# Editing an antibody Fv against a bacterial HicA family toxin

The target, a type II toxin-antitoxin system HicA family toxin (residues unprefixed): MSQIAKLLEKLKRKPTPSDIPFSDVDRLLRAYGFVQRQPAGGSSHFTYTHPELTDFILTIARHGGKVKKGYVRKTVEAIERVRELYGGDLE

The starting Fv (heavy chain H: and light chain L:, each numbered sequentially): VH: QVQLVQSGAEVKKPGSSVKVSCKASGYNFTNSNINWVRQAPGQGLEWMGRILILKGNTDYNGKFKGRVTITADKSTSTAYMELSSLRSEDTAVYYCARLRISLLGFAYWGQGTLVTVSS VL: DIVMTQTPLSLPVTPGEPASISCRSSKSLLYDGSVNLLYWYLQKPGQSPQLLIYQASNRASGVPDRFSGSGSGTDFTLKISRVEAEDVGVYYCAQMYGPPRTFGGGTKVEIK

Here is the predicted structure of the unmutated complex.
């Protein structure tokens, strides 16, 4: 199982984990083709889009380098939408 | 490992239809995609369309509007491309190809199927 | 449709020399200010195309480091630092920014 697949499984656990490093969430999203929009200066909120998900926007708040469980849940939901369209095969 | 194996070469008359198959193995076909790309002799590559297997969503190149139909059979892990109202300019090698999660490009290609349209 | 224009059409090279191929798109391929949806493929004689570069500059798995991609927006370049005999074939750029997905006309690299 790839490092990315292990990370996704970790985020899918119940109860939803909290205080996940932002860098892990970012790496996971990028592995599934999400693109971080150029953030406004000083913002704690990071916006992600996907070329194949028309009009979809995912916003993730970073607090002390971490991501709270509500945003972890949103991240998983966004990735599952991509997996429904293209599968989750990351070689 | 990941393999896309296509049906054999075909010779067709103008006005008829052709249906090319692409059988997948070595990965989860249902949670993936198949794109179709053709190449006329001595020419470049031309994208025809794609299917997203799980829900069956299709998207077609408007150049082929109404003539191309892409389908899939999950039970046999096989995608199909049917091109109708064939013309001599449809003579080409037809490829199926699969994206690794869409932004990483066409990493896997079938061997190609030559379709010759002649009277 | 987004038009992809490649130059040159033919590129004879001596083994060990560098090669450079240009690709220009009719519209910017810079998605959301961050990622260029531009791809390079090689079709060796008698073979199916194979992916070389994704998102303008990232080498696909197993692609030698003598291949590099660069550029942004509308202008892109594929470079081969030292051409080897196995590099002959037709190189295509392709965009995945907007439907339909389109390819450049190809650049035939051959040994002179």
């Amino acid at each position: 199982m790839s490092q990315i697949a292990k990370l996704l499984e970790k985020l899918k656990r119940k109860p939803t984990p909290s205080d996940i490093p932002f860098s892990d969430v970012d790496r996971l999203l990028r592995a599934y083709g999400f693109v971080q929009r150029q953030p406004a200066g000083g913002s704690s909120h990071f916006t992600y889009t996907h070329p194949e998900l028309t009009d979809f926007i995912l916003t993730i708040a970073r607090h002390g380098g971490k991501v709270k469980k509500g945003y972890v849940r949103k991240t998983v939901e966004a990735i599952e939408r991509v997996r429904e369209l293209y599968g989750g095969d990351l070689e | 490992q990941v393999q896309l194996v296509q049906s054999g070469a075909e010779v067709k008359k103008p006005g008829s239809s052709v249906k090319v198959s692409c059988k997948a193995s070595g990965y989860n076909f249902t949670n993936s995609n198949i794109n179709w790309v053709r190449q006329a002799p001595g020419q470049g590559l031309e994208w025809m369309g794609r299917i997203l297997i799980l829900k069956g969503n299709t998207d077609y190149n408007g150049k082929f509007k109404g003539r191309v139909t892409i389908t899939a059979d999950k039970s046999t892990s096989t995608a199909y491309m049917e091109l109708s109202s064939l013309r001599s300019e449809d003579t080409a090698v037809y490829y199926c190809a699969r994206l690794r999660i869409s932004l990483l490009g066409f990493a896997y290609w079938g061997q190609g199927t030559l379709v010759t349209v002649s009277s | 449709d987004i038009v992809m224009t490649q130059t040159p059409l033919s590129l004879p090279v001596t083994p060990g020399e560098p090669a450079s191929i240009s690709c220009r798109s009719s519209k910017s391929l810079l998605y959301d200010g961050s990622v260029n949806l531009l791809y390079w493929y090689l079709q060796k004689p008698g073979q199916s195309p194979q992916l070389l570069i994704y998102q303008a500059s990232n080498r696909a798995s197993g692609v030698p480091d003598r291949f590099s991609g660069s550029g942004s927006g509308t202008d892109f370049t594929l470079k081969i630092s030292r051409v080897e005999a196995e590099d002959v074939g037709v190189y295509y750029c392709a965009q995945m920014y907007g439907p339909p997905r389109t390819f450049g006309g190809g650049t035939k690299v051959e040994i002179k």

Every structure and binding outcome here comes from prediction, and none has been measured.

## H:N33L/H:L52I/L:Y31I

In silico, this variant's affinity falls far below that of the starting design, which we keep. Originally, H:Asn33 grazes Tyr86, H:Leu52 packs against Leu85 and Tyr86, and L:Tyr31 in CDR-L1 lies against Val35, Thr49, His50 and Pro51, hydrogen-bonding to Thr49 and the His50 backbone.

The variant has no reliable pose, so its contacts are unknown. Isoleucine lacks tyrosine's ring and hydroxyl, a plausible cost, but the heavy-chain edits may also contribute.

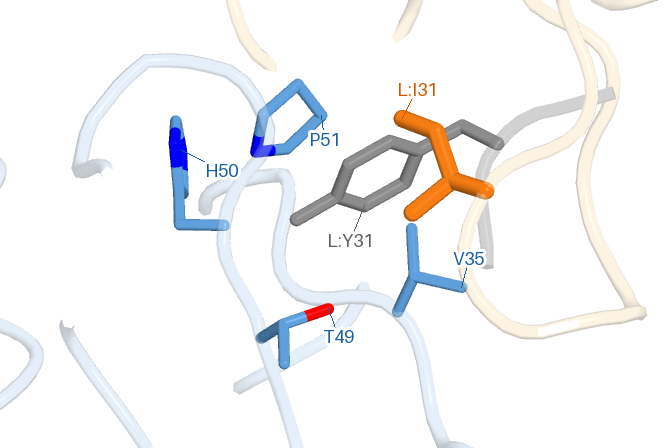
L:Y31I beside target Val35, Thr49, His50 and Pro51, with the old side chain gray, the new one orange and target residues blue. Here and below, any dashes link polar atoms that lie close in one sampled model; the description keeps to bonds found in a majority of the models.

## H:Y27F/H:I101A/L:Y31K

According to the structural model, these edits greatly decrease binding, so the starting design stays. H:Tyr27 only brushes Asp89, whereas H:Ile101 in CDR-H3 packs against Tyr32, Gly88 and Leu90.

Again the pose is uncertain. Alanine removes most of that hydrophobic side chain, and lysine puts a flexible charge where the L:Tyr31 ring was. Either could explain the loss.

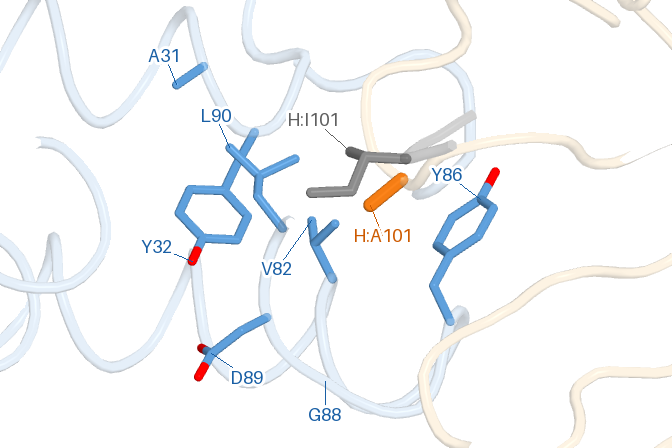
H:I101A with nearby target residues, including Tyr32, Tyr86, Gly88 and Leu90.

## H:S32R/H:L99E/H:I101V

Basically, this combination pushes predicted binding downward, and we drop it. H:Ser32 and H:Leu99 both start at the edge of Tyr86. Their replacements bring charges toward that aromatic ring, while valine shortens H:Ile101 by a carbon. Burying charge may be costly here, though no dependable pose is available to check.

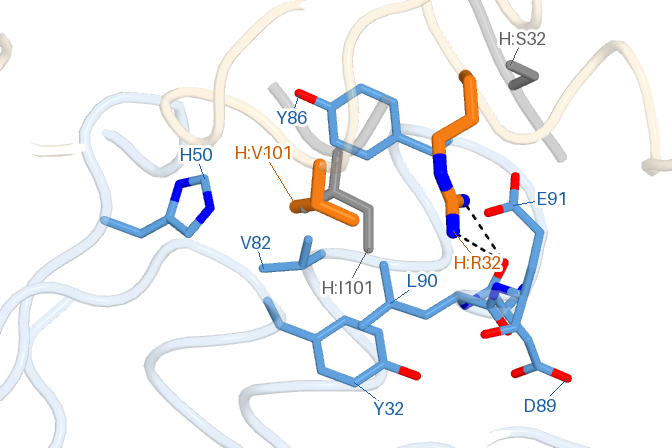
H:I101V and H:S32R with target residues including Tyr32, Val82, Tyr86 and Leu90.

## H:S32T/L:D32Q

With these edits in place, the binder is predicted to hold the target more tightly, and this becomes the best design so far. H:Thr32, like the serine, makes only glancing contact. In CDR-L1, L:Gln32 gives up aspartate's salt bridge to Arg37 but still packs against that residue and hydrogen-bonds to Thr49.

The salt bridge therefore looks dispensable. A longer amide that both donates and accepts hydrogen bonds may suit this polar loop, although neither edit is tested alone.

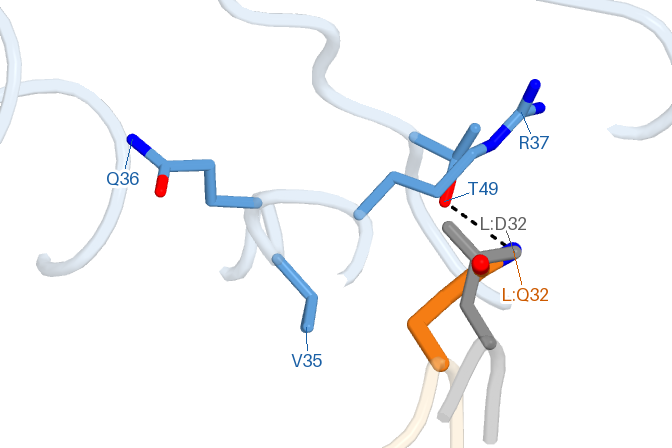
L:D32Q beside target Val35, Gln36, Arg37 and Thr49.

## L:Y31F/L:S34R

The predicted call for this pair is reduced binding, so it is not kept. L:Phe31 packs against Val35, Thr49, His50 and Pro51 but has no hydroxyl to bond with Thr49. L:Arg34, replacing a lightly engaged serine, reaches Val35 and hydrogen-bonds to Gln38, yet sits close to the positive Arg30.

The lost hydrogen bond, charge repulsion or both may outweigh the extra packing.

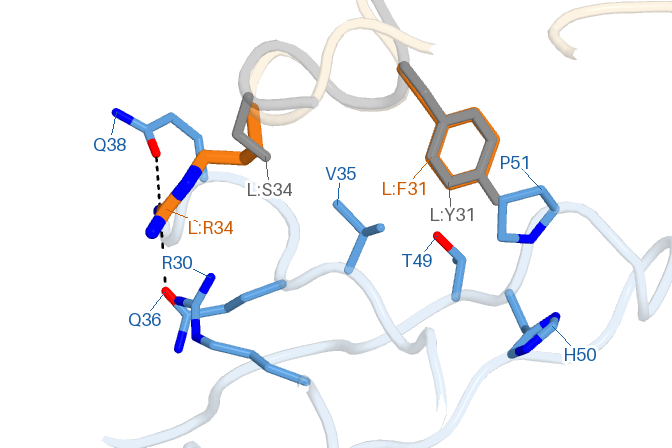
L:Y31F and L:S34R with target residues including Arg30, Gln38, Thr49 and Pro51.

## H:L99S/H:I101T/H:S102F

Following these CDR-H3 edits, the modelled complex is much less stable, and we discard them. Beforehand, H:Leu99 grazes Tyr86, H:Ile101 packs against Tyr32 and Tyr86 through Gly88, and H:Ser102 skims the helix end from Arg30 to Gly33.

No trustworthy pose emerges. Serine and threonine make hydrophobic positions smaller and more polar, while phenylalanine may crowd the helix.

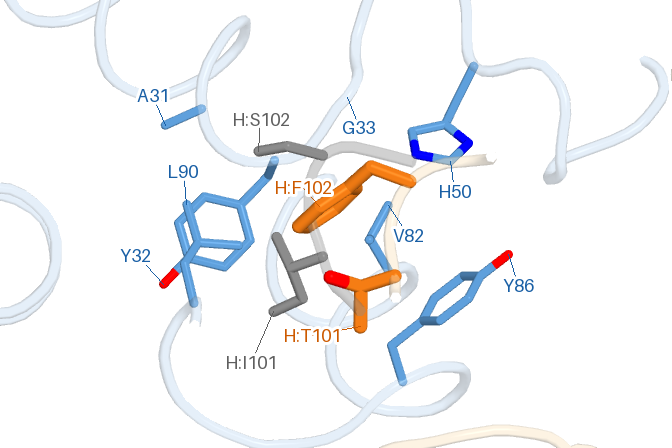
H:I101T and H:S102F with target residues including Ala31, Tyr32, Gly33 and Tyr86.

## H:Y27H/H:L54P

In silico, this variant's affinity improves over the best design so far, and both edits carry forward. H:27 makes no steady contact with either side chain. In CDR-H2, H:Leu54 rests on Glu84, whereas H:Pro54 packs against Leu85 and Tyr86. Elsewhere, H:Arg50 gains a hydrogen bond to Tyr86, and L:Gln32 pairs its backbone with that of Gln38.

Proline finds more hydrophobic partners and may stiffen the loop, though an indirect contribution from histidine remains possible.

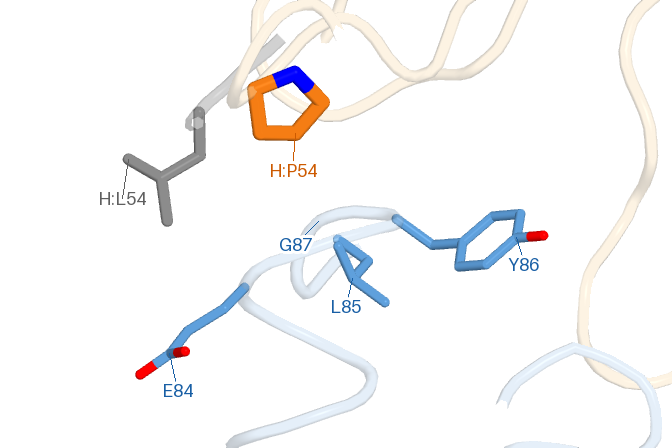
H:L54P beside target Glu84, Leu85, Tyr86 and Gly87.

## H:N57A/H:I101Q

According to the structural model, this pair sharply decreases binding, so we leave it behind. H:Ala57 loses asparagine's faint contact with Leu85. H:Gln101 packs against Leu90 instead of Tyr86, and despite some new contacts elsewhere, H:Leu104 leaves Pro51 and L:Gln32 stops packing against Thr49.

A polar amide probably substitutes poorly for isoleucine against the aromatic ring, and the shift may unsettle its neighbors.

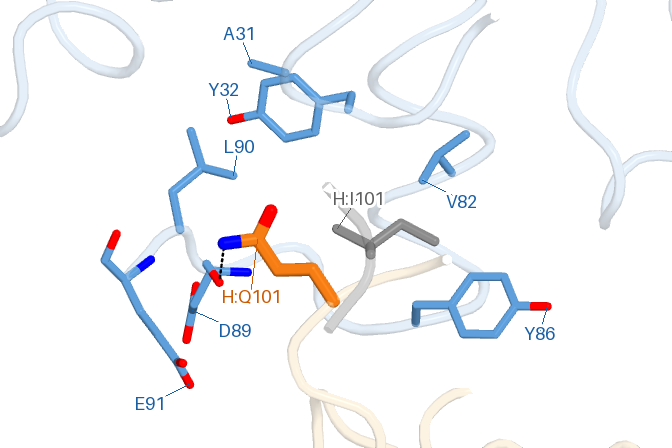
H:I101Q with target residues including Tyr32, Tyr86 and Leu90.

## H:Y108D/L:S61T

Basically, these edits move predicted binding neither up nor down, and the best design so far stays. H:Tyr108 only brushes Glu91, the target's last residue, and aspartate makes no steady contact. L:61 in CDR-L2 has none before or after. Such peripheral positions seem to contribute little.

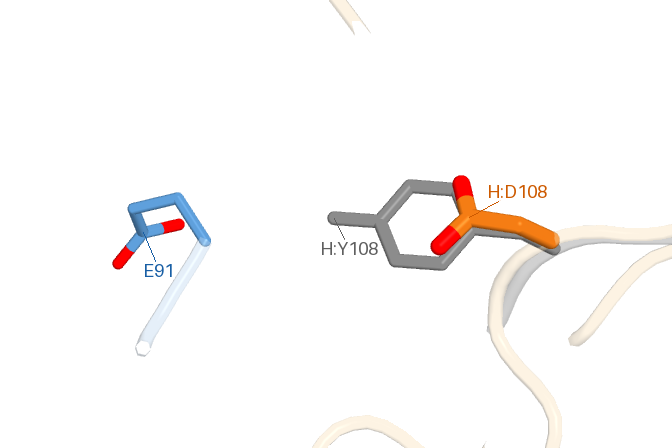
H:Y108D near target Glu91.

## H:N33D/H:R50K/H:G56S

With this set in place, the binder is expected to bind more tightly, making it the best design so far. H:Asp33 packs against Tyr86 as asparagine did. H:Lys50 preserves the salt bridge to Glu52 but loses arginine's hydrogen bond to Tyr86. H:Ser56, like glycine, has no steady contact.

The visible gains lie elsewhere: H:Leu104 packs against Gly33, and L:Gln32 hydrogen-bonds to Arg37 and Thr49. The Fv may be seated better overall, but no single edit can take the credit.

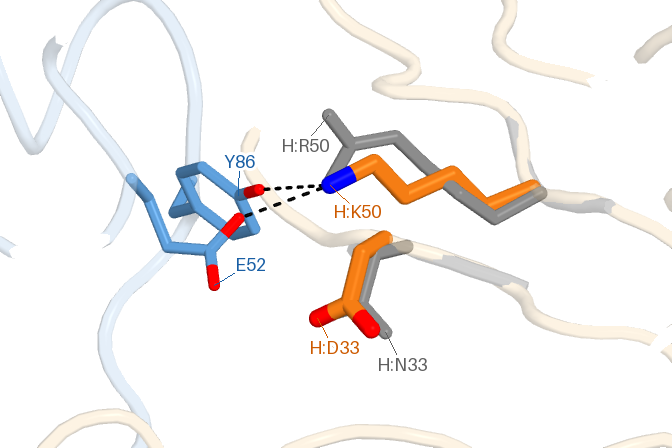
H:R50K and H:N33D beside target Glu52 and Tyr86.

## H:L52I/H:I101L/H:S102E

The predicted call here is greatly reduced binding, and the edits are dropped. H:Ile52 still packs against Leu85 and Tyr86, H:Leu101 keeps Tyr32 and Tyr86 while adding Val82, and H:Glu102 meets Ala31 as serine did.

These contacts do not explain the loss. Altered branching could strain the fit, or glutamate could be poorly accommodated at the helix end.

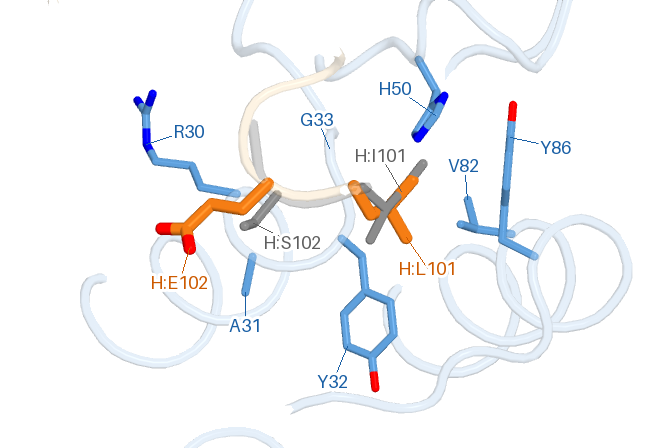
H:I101L and H:S102E with target residues including Ala31, Tyr32, Val82 and Tyr86.

## L:V35A/L:L37F

Following these CDR-L1 edits, the complex is predicted to be less stable, so neither is kept. L:Val35 packs against the target's own Val35, which alanine scarcely reaches. L:Phe37 keeps leucine's contact with Pro51 and extends to target Val35, but L:Gln32 loses its hydrogen bond to Thr49.

Moving bulk between these positions may disturb the loop, and new heavy-chain contacts with Glu91 apparently do not compensate.

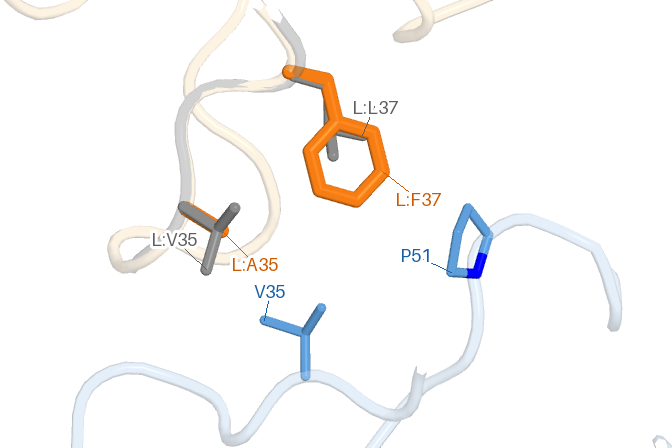
L:L37F and L:V35A beside target Val35 and Pro51.

## H:L52F/H:P54T/L:Q32S

In silico, this variant's affinity declines steeply from the best design so far, which stands. H:Phe52 retains Leu85 and Tyr86, but H:Thr54 trades proline's packing on Leu85 for contact with Glu84, including a hydrogen bond to its backbone. L:Ser32 keeps the bonds to Thr49 and the Gln38 backbone while losing Arg37 entirely.

Serine seems too short to span that site. The shift toward Glu84 also echoes the earlier H:Leu54 arrangement and may add to the cost.

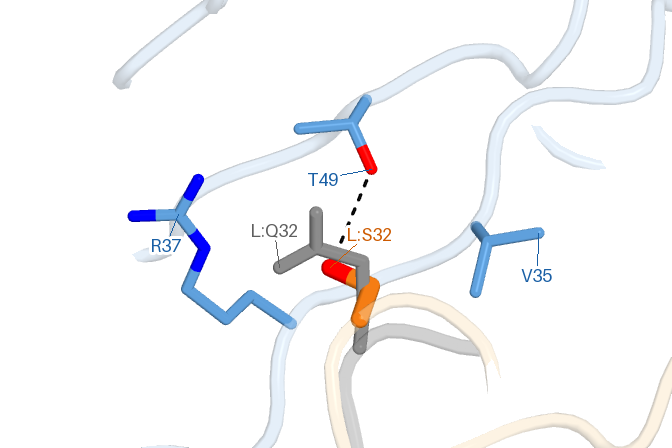
L:Q32S beside target Val35, Arg37 and Thr49.

## H:K50G/H:S102G

According to the structural model, these edits strongly decrease binding, and we set them aside. H:Gly50 loses the Glu52 salt bridge, and H:Gly102 only skims Ala31, where serine packed. H:Asp33, H:Pro54 and H:Leu104 also lose their packing on Tyr86, Leu85 and Gly33, respectively.

Glycines remove side chains and add flexibility, plausibly loosening the whole arrangement. New contacts, including a salt bridge from H:Arg100 to Glu91, do not rescue it.

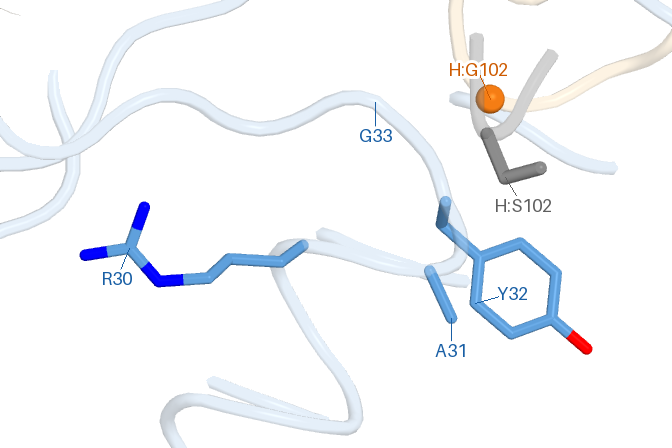
H:S102G beside target Arg30, Ala31, Tyr32 and Gly33.

## H:H27R/H:R100Y

Basically, this pair pushes predicted binding far downward and is not kept. H:His27 grazes Glu91, while arginine there finds no steady partner. H:Tyr100 packs against Asp89, replacing an arginine that brushed Leu90 and Glu91. H:Thr32 gains a backbone hydrogen bond to Leu85, and L:Gln32 loses packing on Thr49.

These modest changes leave the size of the loss unexplained, though removing positive charge at H:100, near the acidic tail, may contribute.

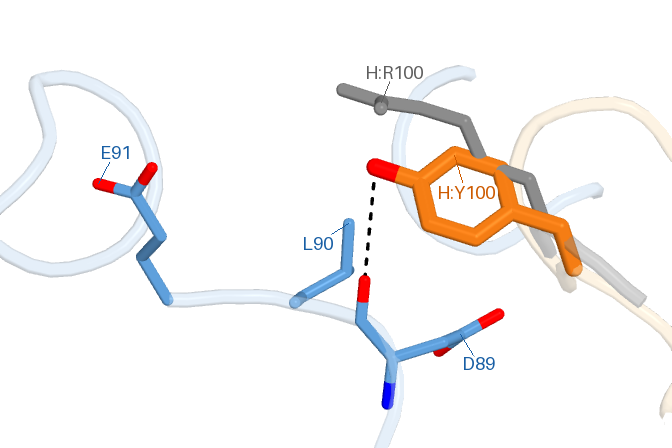
H:R100Y beside target Asp89, Leu90 and Glu91.

## The resulting design

The best design overall carries H:Y27H/H:S32T/H:N33D/H:R50K/H:L54P/H:G56S/L:D32Q. It is predicted to bind far better than the start, with a confidently modelled interface.

Its sequences are: VH: QVQLVQSGAEVKKPGSSVKVSCKASGHNFTNTDINWVRQAPGQGLEWMGKILIPKSNTDYNGKFKGRVTITADKSTSTAYMELSSLRSEDTAVYYCARLRISLLGFAYWGQGTLVTVSS VL: DIVMTQTPLSLPVTPGEPASISCRSSKSLLYQGSVNLLYWYLQKPGQSPQLLIYQASNRASGVPDRFSGSGSGTDFTLKISRVEAEDVGVYYCAQMYGPPRTFGGGTKVEIK

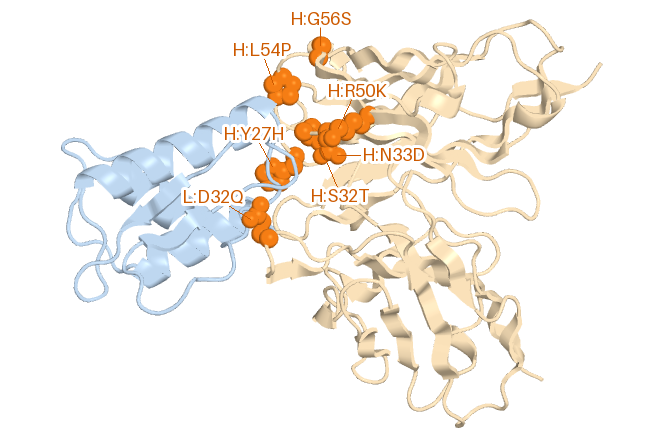
The whole final complex, with the target pale blue, the binder pale orange and side chains that differ from the start as orange spheres.

## What this target wants from a binder

The predictions favor hydrophobic packing around Tyr32, Leu85 and Tyr86, supplied by H:Leu52, H:Pro54, H:Leu99 and H:Ile101, with H:Asp33 also against Tyr86. Every variant replacing H:Ile101 or H:Leu52 fares worse, though always alongside other edits. Next door, they favor a small serine at H:102 against Ala31, and H:Leu104 over Gly33 and Pro51.

On the light chain, they favor L:Tyr31, whose ring covers Val35 and Pro51 while it hydrogen-bonds to Thr49 and the His50 backbone. L:Val35 and L:Leu37 add aliphatic packing. L:Gln32 offers a long, neutral amide to Arg37 and Thr49, and both it and L:Ser34 bond to the target's backbone.

Positive side chains meet the glutamates: H:Lys50 and L:Arg101 pair with Glu52, and H:Lys55 with Glu84.

The predictions argue against shrinking H:101 or making it polar, losing the L:Tyr31 ring or hydroxyl, placing positive charge near Arg30, putting glycines at H:50 and H:102, and making the H:H27R/H:R100Y pair of edits. Extra contacts with the tail at Asp89 to Glu91 do not appear to repay losses in the central interface.